# Mutating a helical minibinder against an Activator of HSP90 ATPase

A leucine sits in a loop beside the β-strands of the Activator of HSP90 ATPase from Zoogloea, offering a greasy side chain for a binder to gather around. The starting design, a 69-residue minibinder with three helices, approached it from its first and third.

Target sequence: MMPPSPDGETAAGLQFTLVRYLDAPREKVFRMWSEPQLFRAWSAPTGFRVSVGTSDFRPGGAWHCHMVAPDGTAHRAGGLYLDILAPESIVMSHSWEDANGQRSPETCLSVSLDALGERTRLSLHQGLFADEAERDGHQAGWSECLDALADQLHALAAQERSG

Starting binder: MSYEEFFERFEEFRELFEEYSPPLSRFFRRKEERFEEVLESGEEISEEILEYYERLFELVRRIFRHRLE

Modelled complex:
């Protein structure tokens, strides 16, 4: 029997789902996405630094997240919010801008938060990828980010319960 | 746009994204269901709401153009 996976099955088409159980109430987890300063604290894969993060957090608003790789290469993510239902869901477009200003094909990133008492089940889905390599790269990057977020929130929750 | 045309757009986008982005497909289903609820209540849908949906459809077409053409 395989151990339970927090991540969902890959559905038809190029897409993925990641699941994490977070030791924080849904409203606190939602702020980690909705406030750029908080989002920057956990949202870079290992070795990357977030250099710029901006967000017009409303339907139709634009968001930008610029990262710097360990080798100094800049990576510019951005898109538009399609729907926001606070504190439970965010749907937005996602693409990369290269050094020449060309954007990769748009994907759709969706975040769902289900309240489980004082904890939250976070589900992240991204789809509409152009190919498997792009999907797999994004899945790996988001998996690292969500592990870091979960660890941060679990450590804070353990501190609060013991103190 | 007529109400019939709005329903055609909701159905079009739901079906288009069903395989490749189930959450986006469900998003359009939710909007369609809300639209239906208002009409079933006997109320007119306000011009503000109709403009919102028209802009949403244009936004989706612009963002995901390569998937729609």
């Amino acid at each position: 029997m395989m151990p339970p996976s927090p991540d969902g099955e890959t559905a038809a088409g190029l897409q993925f789902t990641l699941v994490r159980y977070l030791d924080a109430p849904r409203e606190k987890v939602f702020r980690m996405w909705s406030e750029p300063q908080l989002f920057r604290a956990w949202s870079a894969p290992t070795g990357f630094r977030v250099s710029v993060g901006t967000s017009d957090f409303r339907p139709g608003g634009a968001w930008h997240c610029h990262m710097v790789a360990p080798d100094g290469t800049a990576h510019r993510a951005g898109g538009l919010y399609l729907d926001i239902l606070a504190p439970e869901s965010i749907v937005m477009s996602h693409s990369w801008e290269d050094a020449n200003g060309q954007r990769s094909p748009e994907t759709c990133l969706s975040v769902s938060l289900d309240a489980l008492g004082e904890r939250t089940r976070l589900s992240l889905h991204q789809g509409l990828f152009a190919d498997e390599a792009e999907r797999d790269g994004h899945q790996a990057g988001w998996s690292e980010c969500l592990d870091a977020l979960a660890d941060q929130l679990h450590a804070l929750a353990a501190q609060e319960r013991s103190g | 746009m007529s109400y019939e045309e709005f329903f055609e757009r909701f159905e079009e986008f739901r079906e288009l994204f069903e395989e490749y982005s189930p959450p986006l497909s469900r998003f359009f289903r939710r909007k369609e269901e809300r639209f239906e609820e208002v009409l079933e209540s006997g109320e007119e849908i306000s011009e503000e709401i109709l403009e919102y949906y028209e802009r949403l459809f244009e936004l989706v077409r612009r963002i995901f153009r390569h998937r729609l053409e």

Every structure and every effect on binding described here came from computation, not from measurement.

In the starting model, binder residues F17, Y20, F64 and R67 surrounded that leucine, the target's L128. On helix 2, binder P23, L24 and F27 lay against the target's strands, while K31 formed a salt bridge with target D83. Each trial mutated the parent, meaning the best design so far, and only a predicted improvement replaced it. All mutations were in the binder.

## Trial 1: F17L/P23L

When F17L/P23L was applied, predicted binding weakened. In the parent, F17 on helix 1 rested against target L128, and P23 on helix 2 against target S110 and H125. The variant could not be placed reliably on the target. Leucine kept both positions hydrophobic but changed their shapes, and either mutation could have been responsible.

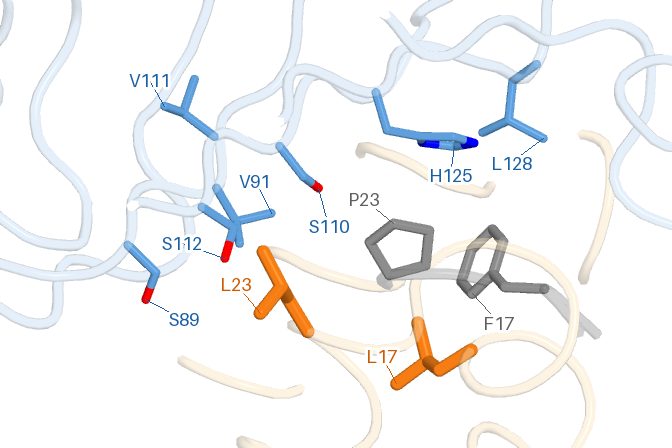
F17L/P23L near target S110, H125 and L128, with old side chains in gray, new ones in orange and target residues in blue. Throughout, dashed lines are the polar contacts of just the one model drawn; the description keeps to bonds found in a majority of the models.

## Trial 2: P22H/L56K

Next to the parent, the P22H/L56K variant was predicted to bind worse. Binder P22 had only grazed target Q15 and H125, and L56 on helix 3 had grazed target L82. Such light contacts did not explain the result, and the variant's binding mode was uncertain. Proline often suits the start of a helix, so losing it may have mattered.

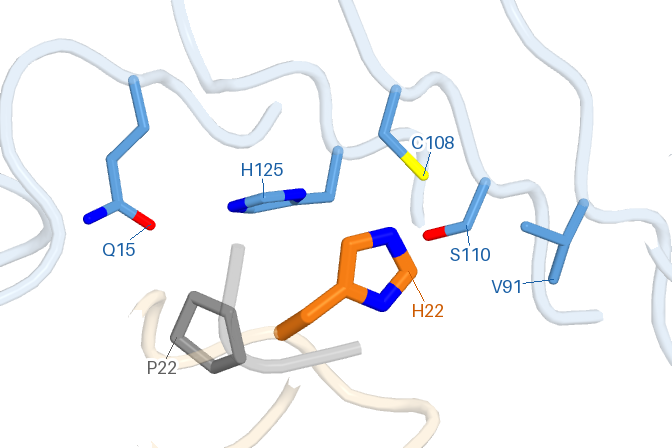
P22H with target Q15, C108, S110 and H125.

## Trial 3: S21A

In the model, the S21A mutant bound less avidly than the parent. Binder S21, in the loop between helices 1 and 2, had brushed target C108, H125 and L128. Removing just its hydroxyl left no dependable docked structure. Serine can cap the start of a helix by hydrogen bonding to its backbone, a role that alanine could not have filled.

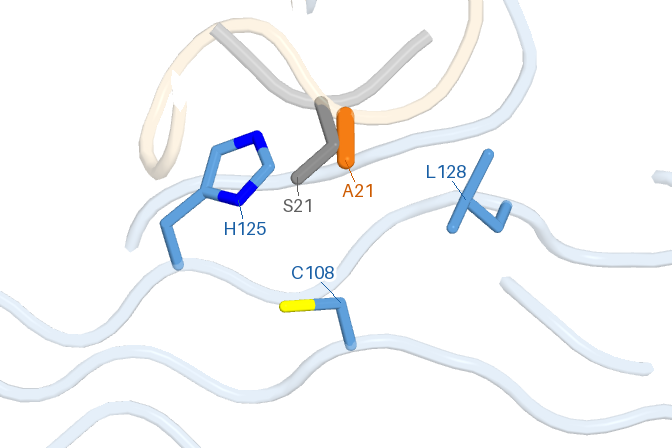
S21A laid onto the parent's pose, near target C108, H125 and L128.

## Trial 4: S21D/P23F

Our model suggested that S21D/P23F enhanced recognition of the target, and this variant became the parent. D21 made firmer contact with target L128 than serine had, while F23 kept proline's contact with target H125 but not S110. Binder F27, L56 and L59 gained contacts with target V91, L82 and G60, respectively, as E19 and Y20 lost their hold on target A12, G13 and Q15. Aspartate is also a good helix cap, although the two mutations' contributions could not be separated.

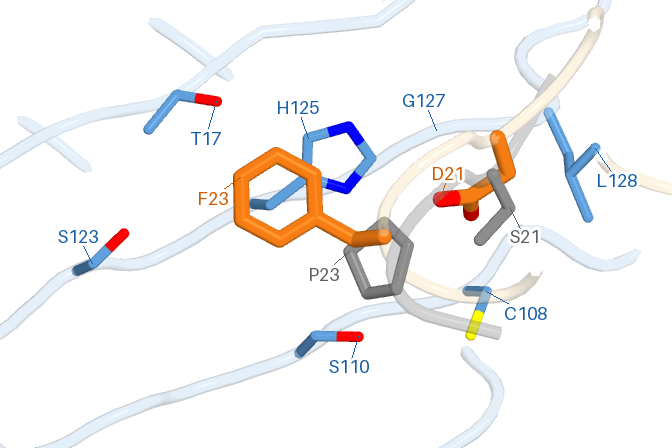
S21D/P23F with target C108, S110, H125 and L128.

## Trial 5: F17Q/D21E

F17Q/D21E was expected to weaken binding greatly. Both original binder residues had leaned on target L128, and the variant found no convincing position on the target. Glutamine put a polar amide where a ring had covered the leucine, while glutamate kept the charge but carried it farther from the backbone. Either could have upset the fit.

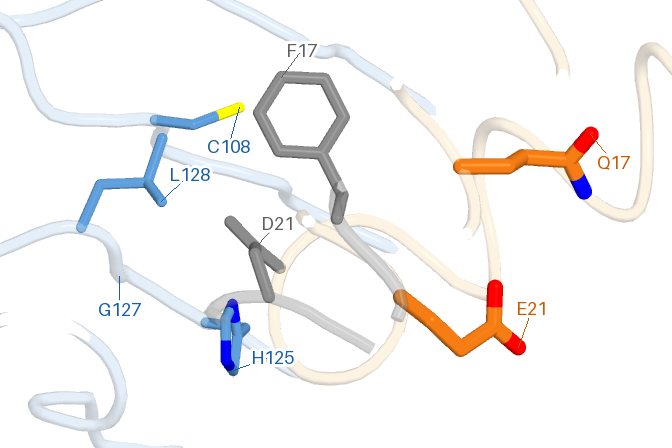
F17Q/D21E laid onto the parent's pose, near target C108, H125, G127 and L128.

## Trial 6: L24A/L56Q

Versus the parent, L24A/L56Q was probably the weaker binder by the model's estimate. Binder L24 had sat against target C108, and L56 against target L82. Shrinking one leucine and making the other polar presumably reduced hydrophobic burial, but no trustworthy complex emerged to show how.

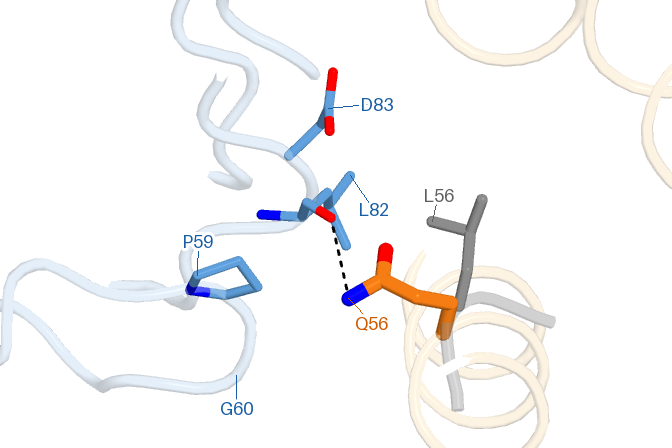
L56Q with target P59, G60, L82 and D83.

## Trial 7: E19D/R67F

With E19D/R67F applied, predicted binding strengthened, and both mutations were carried forward. Binder E19 had only skimmed target A12 and G13, whereas D19 formed a backbone-to-backbone hydrogen bond with G13. On helix 3, F67 gave up arginine's hydrogen bond to the backbone of target L128 but still lay against that residue. Binder L59 also gained contact with target L82. An aromatic ring is a natural partner for leucine, though neither mutation was tested alone.

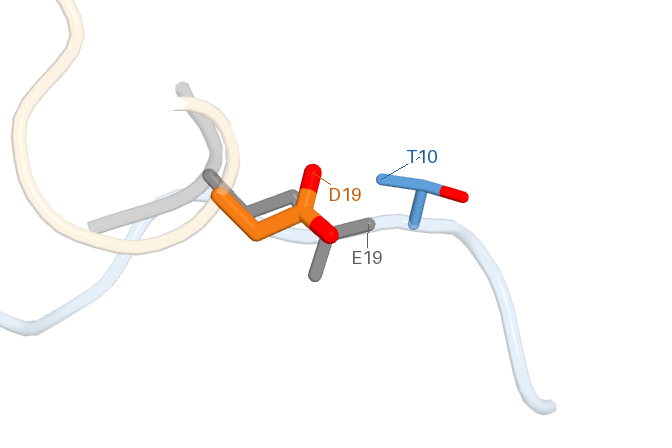
E19D with target T10.

## Trial 8: Y20V

Next to the parent, the Y20V variant was predicted to bind about equally well, so tyrosine stayed. Binder Y20 had been in only faint contact with target G13, Q15 and L128. Valine settled against L128, and binder F64 picked up target L82. The large ring thus seemed dispensable in this parent.

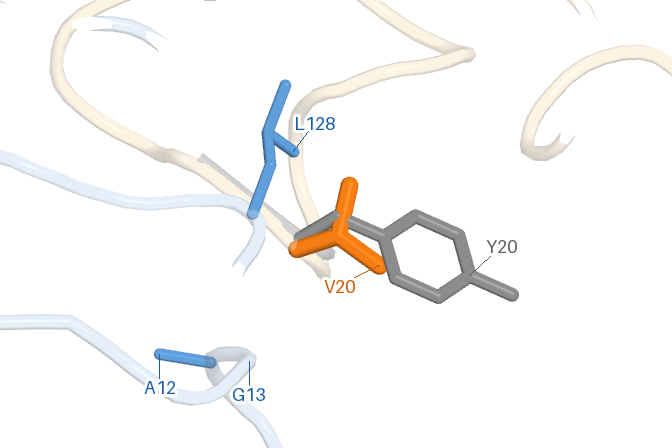
Y20V with target A12, G13 and L128.

## Trial 9: F27M

The F27M mutant was predicted to bind more avidly than the parent, which it replaced. Methionine touched the same target residues as phenylalanine, D83 and V91. Elsewhere, binder D21 gained contact and a hydrogen bond with target H125, and F64 gained contact with target L82. A flexible, unbranched hydrophobic chain may have let helix 2 sit more comfortably on the strands.

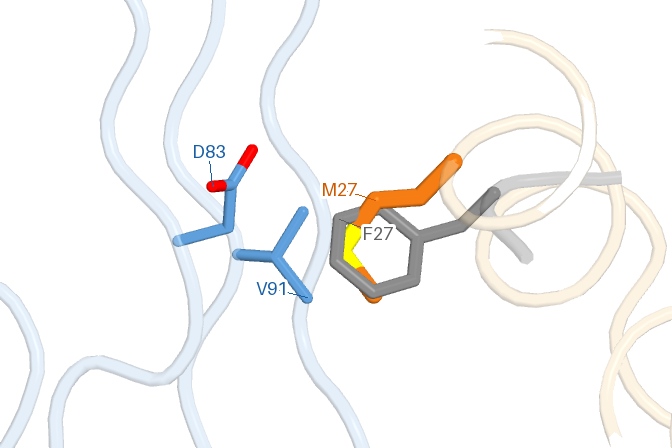
F27M with target D83 and V91.

## Trial 10: E18R/F23P

Our model suggested that E18R/F23P improved recognition, making this the next parent. Neither glutamate nor arginine at binder position 18 touched the target consistently. The restored P23 met target S110 and H125, as F23 had by then. Binder D19 gained a backbone hydrogen bond to target Q15, and D21 gained contact with target C108 while losing its hydrogen bond to H125. Proline's rigidity or the charge reversal may have helped. The result also showed that a mutation from a successful pair need not remain in the design.

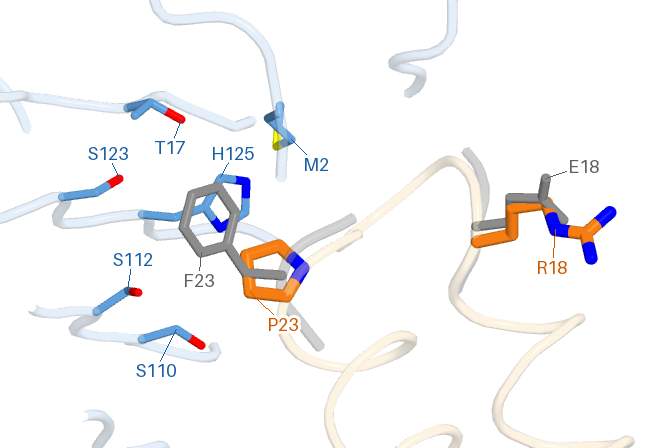
E18R/F23P with target T17, S110, S112 and H125.

## Trial 11: P23L/F64Q

P23L/F64Q was expected to weaken binding severely. Binder F64, on helix 3, had nestled among target L82, S93, E106, T107, C108 and L128, and P23 had covered target S110 and H125. The variant's placement was unresolved. Replacing so enclosed a ring with a polar amide was a plausible cause, but P23L had also appeared in an earlier weaker variant.

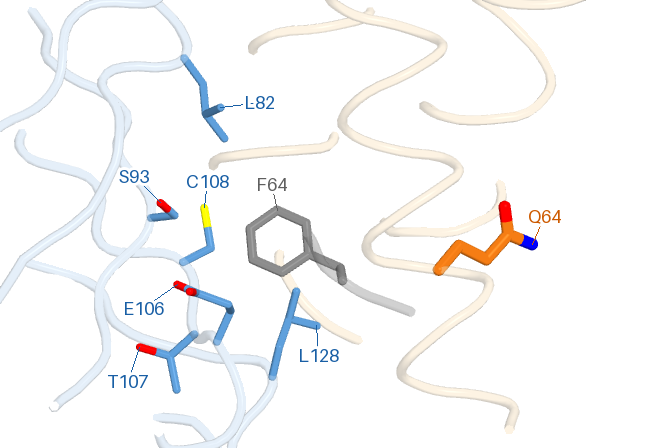
F64Q laid onto the parent's pose, among target L82, S93, E106, T107, C108 and L128.

## Trial 12: E32R

Versus the parent, E32R was the weaker binder in the prediction. Position 32 on helix 2 had no lasting target contact with either side chain, yet the binder shifted. Its F17 moved from target L128 to A12, D19 lost its hydrogen bond to target Q15, and Y20 left target G13. New hydrogen bonds from binder D21 to target S110 and H125 apparently did not compensate. The contacts did not reveal why the charge reversal moved the binder.

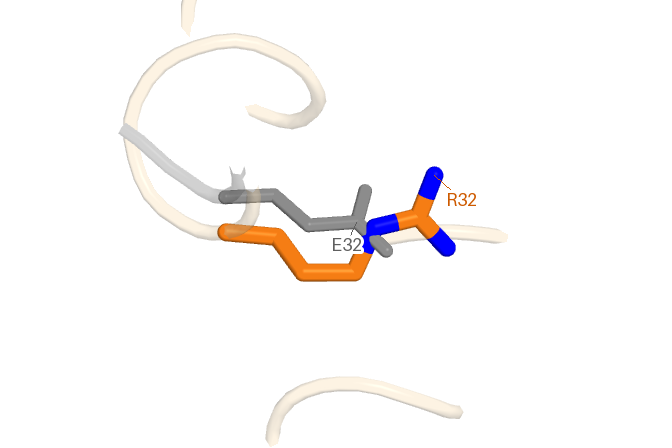
E32R with the old binder laid onto the new pose and no target residue close enough to draw.

## Trial 13: D19Y/Y20F

When D19Y/Y20F was applied, predicted binding persisted almost unchanged, and the parent was retained. Binder Y19 kept the backbone hydrogen bond to target Q15. F20 lay against target A12 and G13, as tyrosine had, and added its own backbone bond to Q15. Main-chain bonds need no particular side chain, which may explain this tolerance.

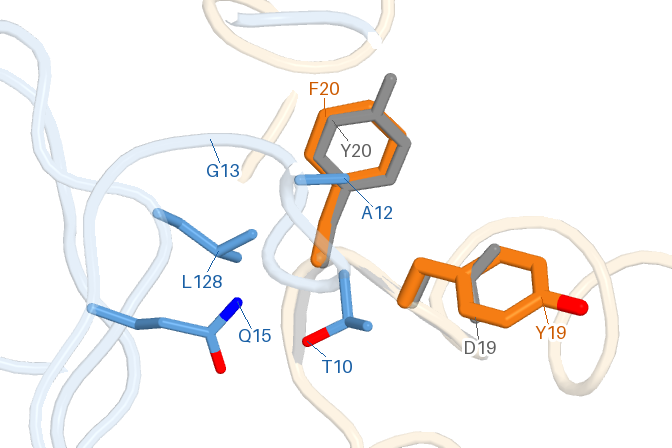
D19Y/Y20F with target T10, A12, G13, Q15 and L128.

## Trial 14: L24E

Next to the parent, the L24E variant was predicted to bind far worse. Binder L24 had covered target C108, and with glutamate there the model settled on no reliable arrangement. Burying a carboxylate against a largely nonpolar surface costs it its surrounding water, a likely reason for the loss.

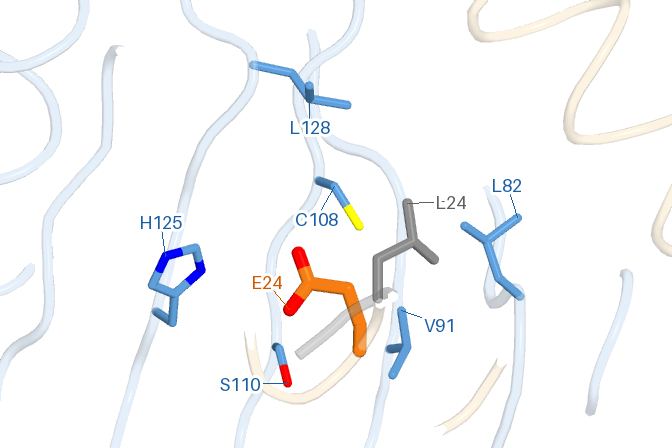
L24E with target L82, V91, C108 and L128.

## Trial 15: L59K

The L59K mutant was predicted to bind more avidly than the parent and took its place. Leucine on helix 3 had pressed against target L80 and L82, whereas lysine merely brushed target G60 and L80. Binder Y52, L56 and I63 also lost contacts with target P59, L82 and S93, respectively. These losses did not explain the improvement, but suggested that this hydrophobic edge was not essential.

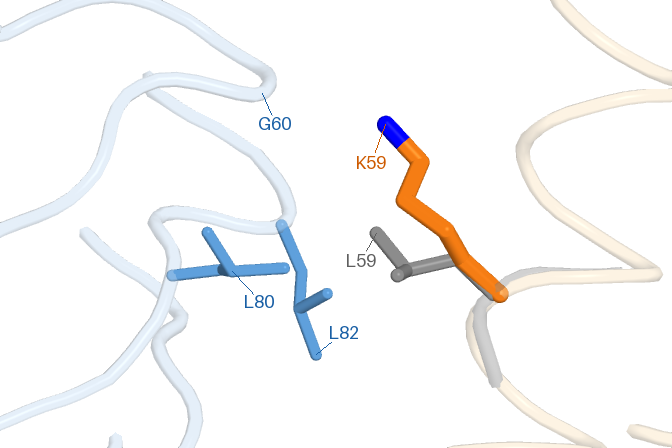
L59K with target G60, L80 and L82.

## Trial 16: L24E

Our model suggested that L24E, now made alongside K59, greatly hindered recognition. Binder L24 had still rested on target C108, and the mutant again lacked a credible docked position. The repeat in a different parent supported the inference that this spot needed a nonpolar side chain.

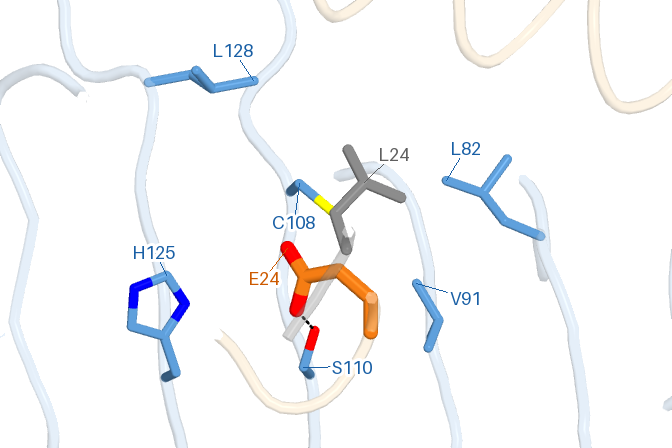
L24E with target L82, V91, C108, S110 and H125.

## Trial 17: R26P

R26P was expected to weaken binding sharply. Binder R26 had made no regular contact with the target, yet the variant could not be docked with any certainty. Unlike P22 and P23, this proline lay beyond the first turn of helix 2, where its missing amide hydrogen probably disrupted the helix carrying L24 and M27.

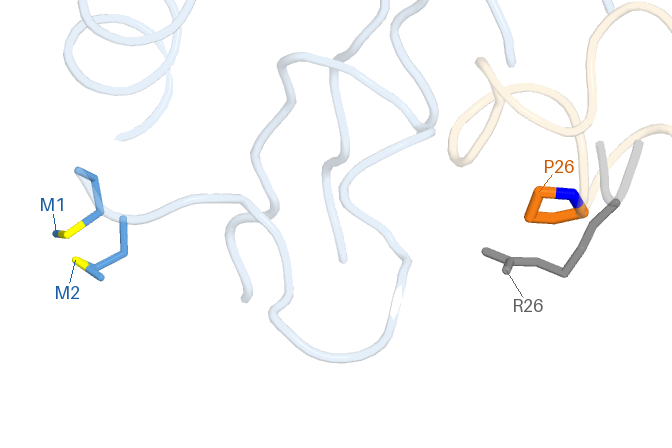
R26P with target M1 and M2.

## Trial 18: Y20L/D21R

Versus the parent, Y20L/D21R was computed to be much the weaker binder. Binder Y20 had touched target A12 and G13 and bonded to Q15 through its backbone, while D21 had fitted against target C108, H125 and L128. No clear binding mode remained. Because position 20 had tolerated valine and phenylalanine, suspicion fell on the long, positive arginine, though it was not tested alone.

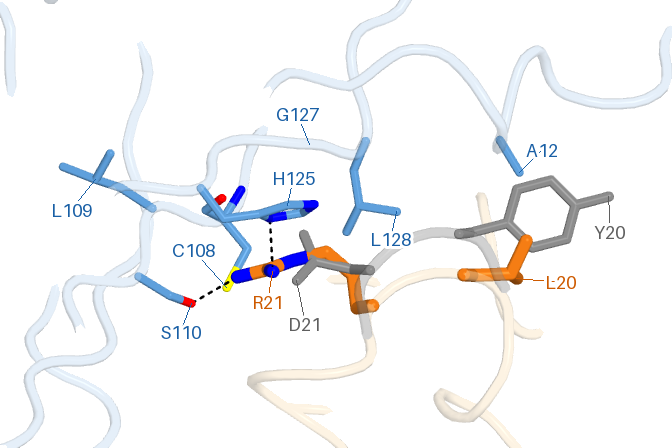
Y20L/D21R with target A12, C108, S110, H125 and L128.

## Trial 19: D21Q/F64L

With D21Q/F64L applied, predicted binding fell steeply. Binder D21 and F64 had both contacted target C108 and L128, and the variant's position on the target was indeterminate. Glutamine lengthened and neutralized the loop residue, while leucine offered less surface than the phenyl ring. Either might have loosened the center of the interface.

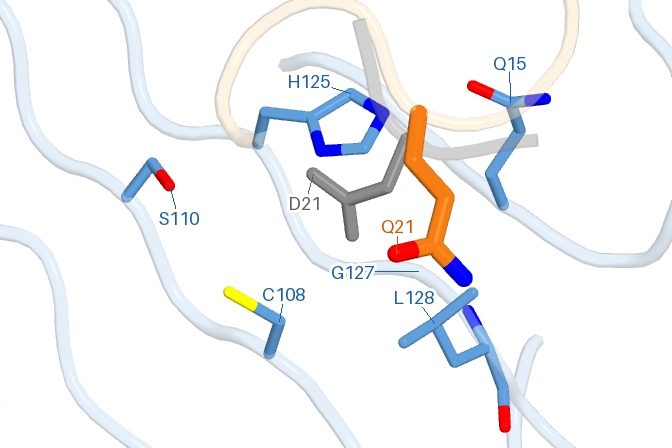
D21Q laid onto the parent's pose, near target C108, S110, H125 and L128.

## The resulting design

The best design came from trial 15 and differed from the start by E18R/E19D/S21D/F27M/L59K/R67F. Its predicted binding was far better, and its interface was modelled with confidence.

Final binder: MSYEEFFERFEEFRELFRDYDPPLSRMFRRKEERFEEVLESGEEISEEILEYYERLFEKVRRIFRHFLE

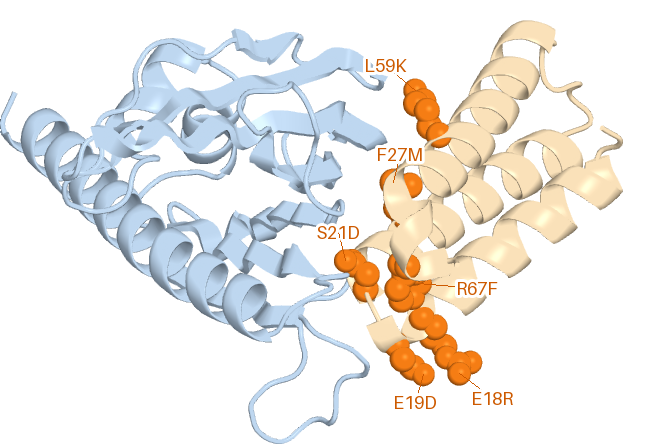
The whole final complex, with the target in pale blue, the binder in pale orange and side chains that differ from the start as orange spheres.

## What this target wants from a binder

The predictions favored hydrophobic cover over target C108 and L128. Binder L24 lay on C108, F17 and F67 on L128, and F64 reached both. The evidence for a nonpolar residue was clearest at position 24, since the phenylalanines were changed only in pairs of mutations.

In the binder's loop, the predictions favored a short, polar residue able to cap a helix, with aspartate at position 21 in the best design. Proline at 23 suited target S110 and H125, and methionine at 27 outperformed phenylalanine beside target V91. At the rim, binder R30 and K31 formed salt bridges with target D83, and H66 hydrogen-bonded to the backbone of target L128, although none of these was varied. Binder positions 19 and 20 bonded to target Q15 through their backbones and accepted several side chains, while position 59 did better with lysine than leucine.

The predictions argued against burying a negative charge at binder position 24, placing proline within helix 2 at position 26, or reversing the charge at 32. Alanine at 21 was also disfavored, as was every variant that lengthened D21 or replaced F17 or F64.